# Reading the interface of a minibinder, one side chain at a time

A tyrosine stands out from one helix of our target, with an isoleucine and a valine beside it and a cluster of arginines just beyond. The target is a PH domain-containing protein from Nocardiopsaceae, and the sequence we use may be just one domain of it.

Here is the target: MTDPDLQLTPEEEDFYAKSSITVVFDIFADTATRIGGKYVHLADHAATEEERRHWKAKIYEVRDQRRAADPDDREALVAHIKRWQAEVARLKDR

And here is our starting minibinder, 64 residues long: MSEKDRKYIDLAEEFLGPEPVFSEFARALTAEELVELLKEARATGDPDYANQISFVLEELEKLQ

A model of the two together, with the target as the first chain:
Amino acid sequence: MTDPDLQLTPEEEDFYAKSSITVVFDIFADTATRIGGKYVHLADHAATEEERRHWKAKIYEVRDQRRAADPDDREALVAHIKRWQAEVARLKDR
Amino acid sequence: MSEKDRKYIDLAEEFLGPEPVFSEFARALTAEELVELLKEARATGDPDYANQISFVLEELEKLQ
Repeated sequence: MTDPDLQLTPEEEDFYAKSSITVVFDIFADTATRIGGKYVHLADHAATEEERRHWKAKIYEVRDQRRAADPDDREALVAHIKRWQAEVARLKDR
Repeated sequence: MSEKDRKYIDLAEEFLGPEPVFSEFARALTAEELVELLKEARATGDPDYANQISFVLEELEKLQ
């Protein structure tokens, strides 16, 4: 992961290193719900059918990523969490 | 449990699982009971969860 917006801060690294894998997975699932719900909102409020299809594709992408994730792979789960949190922040005014 | 019932719960779980509420009770529901449960959960859930449920309900209609 090379995108600075997707790099963990030292505080985040410490938190995820110390948290149980169960806690990490719970945060992963919750974060997926947050970004998924945001995408549904955007699809419902889309001005054009093209825009609606764009956001609906994102909903399915989150589903696929959620289903493909290895629940024991801490690093992969955390990468998804960070990416989705950044996306939620990017979209928060929309 | 009918094939319709199984298809409905499988689709819902793709977007909403593994939520404890659905893993404990949903597998015992008919397709019709699941739809009513989702509508109740939507009415009382947080906004992001409610949005996901609405999307799932729309996808379930396509299976009819």

Keep in mind that every structure and every effect on binding here is computed, and none is measured.

That tyrosine is the target's Y60. In the starting model, the binder meets this helical site with its first helix, the loop that follows, and its fourth helix. We judge each variant against the current lead, beginning with the starting design.

## 1. F55K

We begin with F55K, which is expected to reduce affinity sharply. On the binder's fourth helix, F55 rests against the target's V40, I59 and Y60. With lysine there, the model finds no reliable placement for the binder, probably because a charged tip is a poor substitute for a ring on this hydrophobic patch.

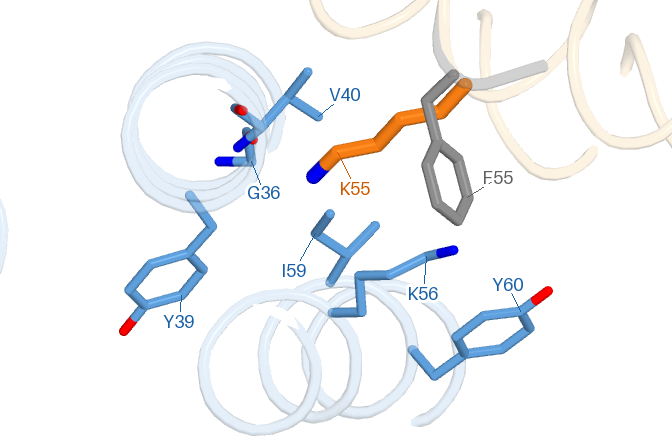
F55K overlaid on the earlier pose near target V40, I59 and Y60, with the old side chain gray, the new one orange and target residues blue. In every panel, a dashed line is a polar contact in that particular model; the text goes by what most predictions agree on, which may be fewer bonds.

## 2. G17A

G17A underperforms in silico. This glycine, in the binder's loop, makes a backbone hydrogen bond to the target's R66, and with alanine the docking becomes uncertain. Glycine reaches backbone angles that other residues find costly, so even a methyl group may disturb the turn that presents this bond.

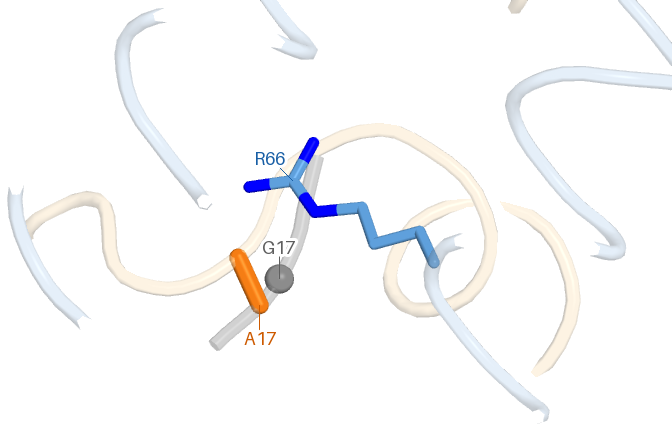
G17A on the earlier pose, beside target R66.

## 3. N51F

With N51F, the binder is far less likely to bind, by the model. From the fourth helix, N51 nestles against the target's G37 and V40 and hydrogen bonds to the G37 backbone. Phenylalanine yields no dependable complex. A target glycine lets the binder come very close, and a bulky ring plausibly has no room there.

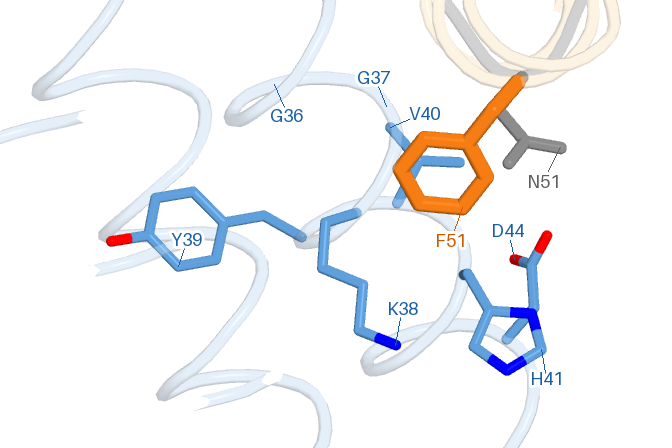
N51F superimposed on the earlier pose, around target G37, V40 and H41.

## 4. E14D

E14D leaves predicted affinity about where it is. On the binder's first helix, E14 lies along the target's R63 and R67 and forms salt bridges with them. Aspartate, a carbon shorter, keeps the bridges and the packing on R63, giving up only the packing on R67. The starting design remains the current lead.

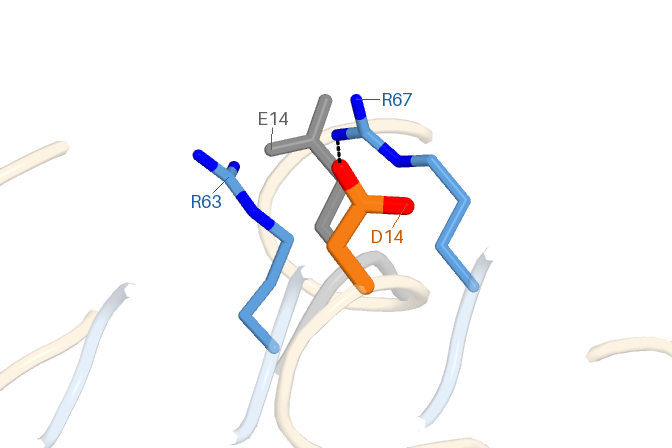
E14D with target R63 and R67.

## 5. E19S

Next comes E19S, and it outperforms the current lead in silico. The glutamate, in the binder's loop, has no lasting contact with the target, while serine just brushes the target's A29 and R66.

The bigger change is elsewhere. The binder's Y49 now hydrogen bonds to the target's D30 and packs against D30 and R34, although the binder's E14 stops packing on the target's R67. Perhaps shedding a charge lets the binder settle a little differently. We carry E19S forward.

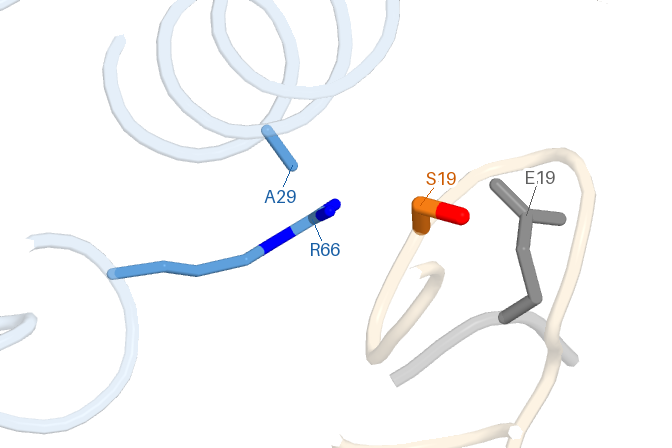
E19S near target A29 and R66.

## 6. P18A

P18A is expected to reduce affinity. The proline in the binder's loop leans on the target's F25, and so does alanine, so the local contacts do not explain the result. Farther away, the binder's Q52 loses a hydrogen bond to the backbone of the target's G37, though we cannot assume that is the cause.

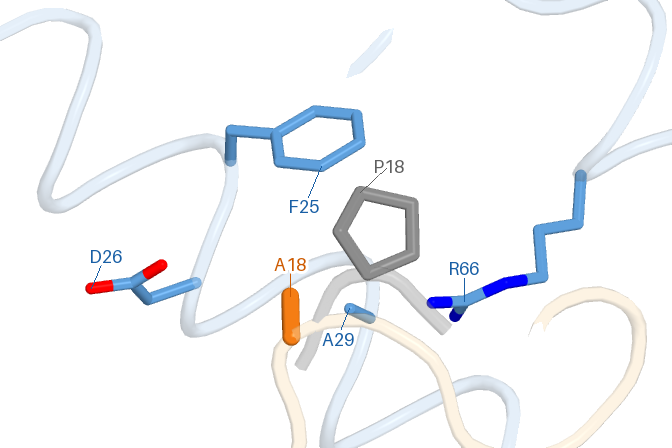
P18A among target F25, D26, A29 and R66.

## 7. E59S

E59S underperforms badly in silico. In the current lead, this fourth-helix glutamate only grazes the target's Y60, yet with serine the binder has no convincing position. So light a contact hardly accounts for the loss. E59 does hydrogen bond to Y60 in the starting model, and serine is both shorter and a poorer helix former, so reach or helix stability may matter.

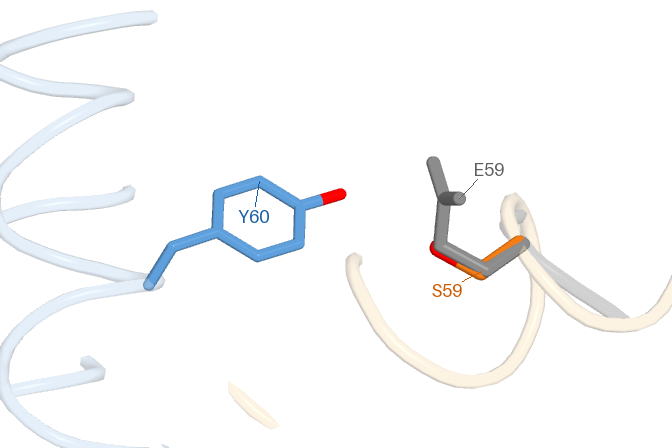
E59S placed on the earlier pose, next to target Y60.

## 8. P18G

Back in the loop, P18G makes the binder more likely to bind, by the model. Proline's packing on the target's F25 gives way to faint contacts with F25, D26 and A29. Since alanine keeps that packing and fares worse, the benefit may come from glycine's backbone freedom, which could let the loop relax. The current lead now carries P18G+E19S.

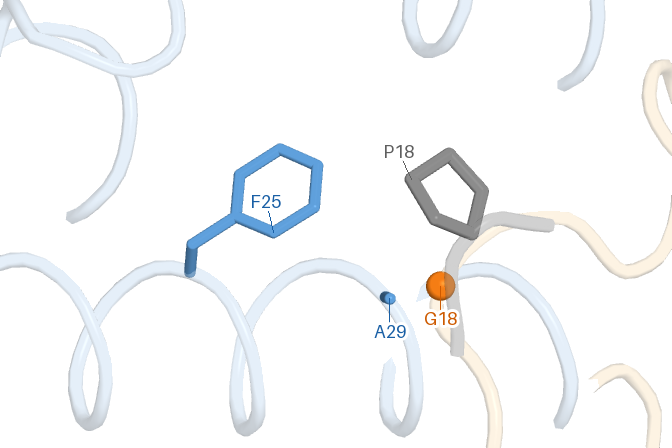
P18G beside target F25 and A29.

## 9. F55I

A large drop in affinity is expected from F55I. The binder's ring spans the target's V40, I59 and Y60, whereas isoleucine gives no trustworthy arrangement. Being hydrophobic is apparently not enough: a shorter side chain that branches near the backbone may fail to cover the same surface.

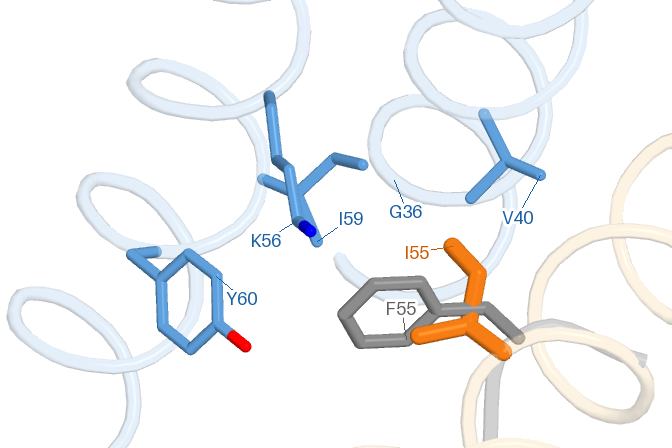
F55I overlaid on the earlier pose, facing target V40, I59 and Y60.

## 10. Y49L

Y49L underperforms by a wide margin in silico. Early in the binder's fourth helix, Y49 lies across the target's D30, T33 and R34 and hydrogen bonds to D30. Leucine manages only a glancing contact with T33. The binder shifts, and its Q52 loses the hydrogen bond to the target's G37 backbone. Tyrosine's broad ring and polar tip seem to help hold this end in place.

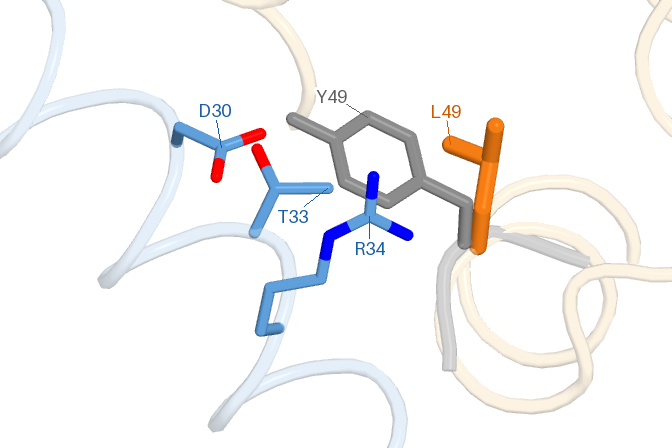
Y49L with target D30, T33 and R34.

## 11. E14W

By the model, E14W is much less likely to bind. In the current lead, the binder's E14 packs against the target's R63 and pairs with its charge. Tryptophan can stack on arginine in principle, but here no well-defined complex emerges. The ring may simply be too large for a position that accepts smaller polar residues.

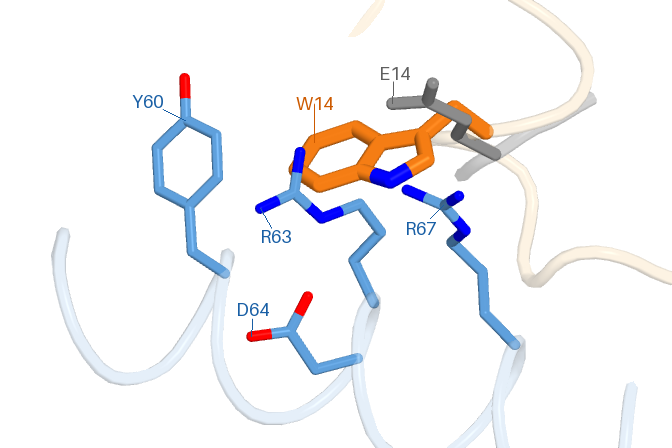
E14W on the earlier pose, among target Y60, R63, D64 and R67.

## 12. F55V

F55V is expected to reduce affinity severely. In place of the phenylalanine's packing on the target's V40, I59 and Y60, we get a binder that the model cannot seat with confidence. Valine is branched like isoleucine and smaller still, which fits the idea that this patch needs reach and a broad face.

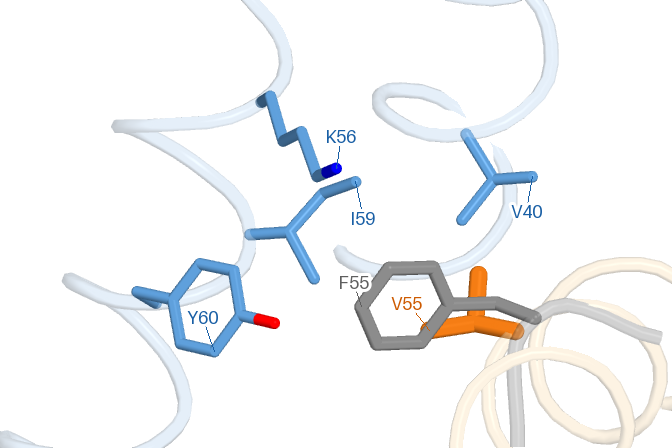
F55V superimposed on the earlier pose, near target V40, K56, I59 and Y60.

## 13. L16W

Now take L16W, which heavily underperforms in silico. At the end of the binder's first helix, L16 only skims the target's T33 and R66, and with tryptophan the binding mode is unresolved. Those slight contacts tell us little. A large ring might crowd the interface or upset the binder's own packing.

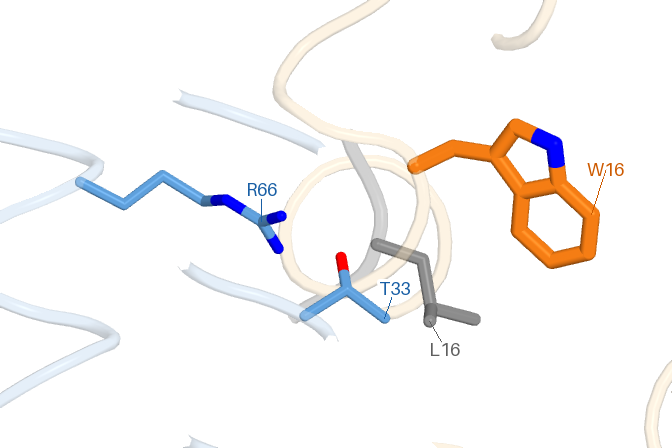
L16W placed on the earlier pose, with target T33 and R66.

## 14. E14Q

E14Q is expected to enhance affinity. The binder's glutamine trades the salt bridge with the target's R63 for a hydrogen bond, keeps the packing there, and adds packing on R67. The gain comes even though the binder's Q52 loses its hydrogen bond to the target's G37 backbone.

Notice that facing arginines does not oblige us to use an acid. With aspartate making no difference and tryptophan doing far worse, a slender polar side chain seems to count for more than charge. The current lead becomes E14Q+P18G+E19S.

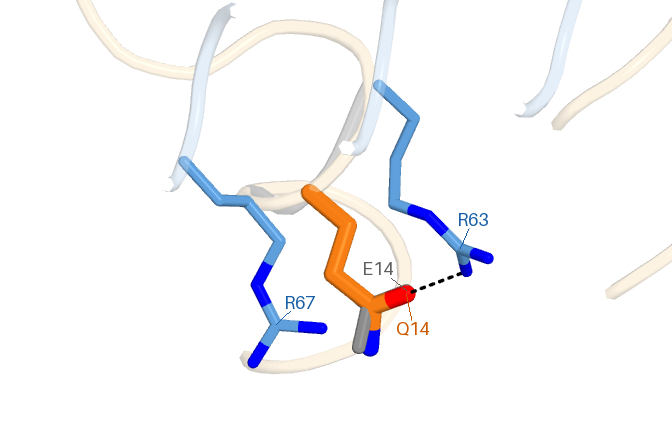
E14Q alongside target R63 and R67.

## 15. Y49T

Y49T leaves the binder far less likely to bind, by the model. Tyrosine's hydrogen bond to the target's D30 disappears, along with its packing on D30, T33 and R34. Threonine holds no consistent contact, and the binder adopts a different pose. It has a hydroxyl too, but presumably on much too short a side chain.

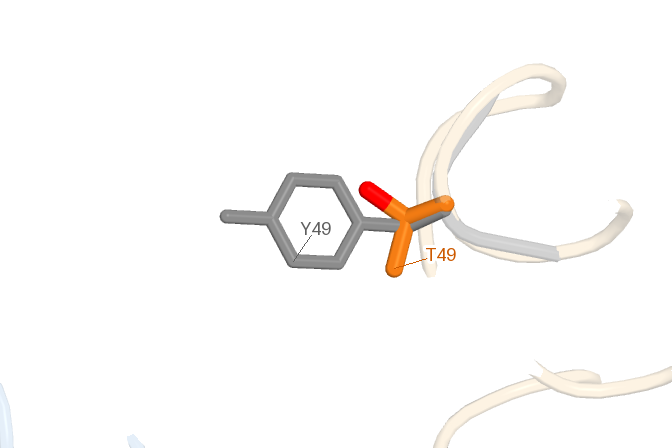
Y49T with the old binder laid onto the new pose and no target residue near enough to draw.

## 16. F55E

In silico, F55E underperforms dramatically. The binder gives up the ring that covers the target's V40, I59 and Y60, and no credible docking remains. Glutamate fares as lysine does, suggesting that a charge of either sign is costly to bury on this patch.

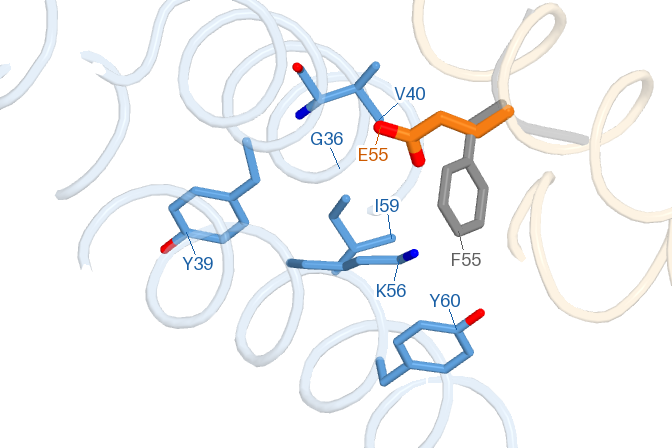
F55E overlaid on the earlier pose, by target V40, K56, I59 and Y60.

## 17. F15Q

F15Q is expected to reduce affinity greatly. From the binder's first helix, F15 presses against the target's I59, Y60 and R63, while its backbone hydrogen bonds to R66. With glutamine, the model cannot settle on a complex. Glutamine offers the same backbone groups, so the missing aromatic surface is the likelier cause.

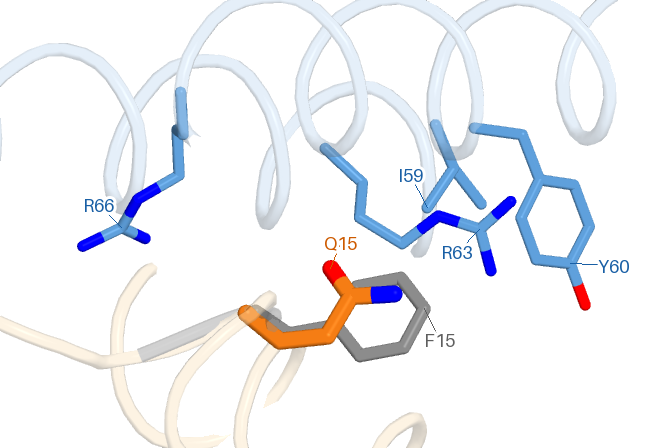
F15Q with target I59, Y60, R63 and R66.

## What this target wants from a binder

The best design in the series is E14Q+P18G+E19S, which far outperforms the starting design in silico.

Here is its sequence: MSEKDRKYIDLAEQFLGGSPVFSEFARALTAEELVELLKEARATGDPDYANQISFVLEELEKLQ

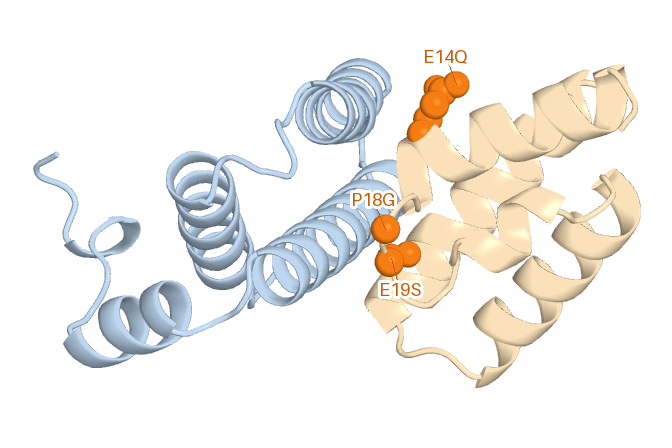
The whole final complex, with the target pale blue, the binder pale orange and the side chains that differ from the start as orange spheres.

The predictions favor an interface carried by aromatic residues. The binder's F15 and F55 converge on the target's I59 and Y60, with F55 also covering V40. At the other end, the binder's Y49 lies over the target's D30, T33 and R34 and hydrogen bonds to D30. Nearby, the binder's D46 forms a salt bridge with the target's R34, though no variant tests its worth.

Around those rings, the model prefers modest polar side chains on the binder: glutamine at 14 against the target's arginines, asparagine at 51 over the target's G37, and glutamate at 59 within reach of the target's Y60. In the binder's loop, it favors glycine at 17 and 18, followed by serine at 19.

As for what to avoid in the binder, the predictions argue against charged or short branched residues at 55, against giving up the rings at 15 and 49, and against bulky aromatics at 14, 16 and 51. They also disfavor alanine at 17 or 18 and serine at 59.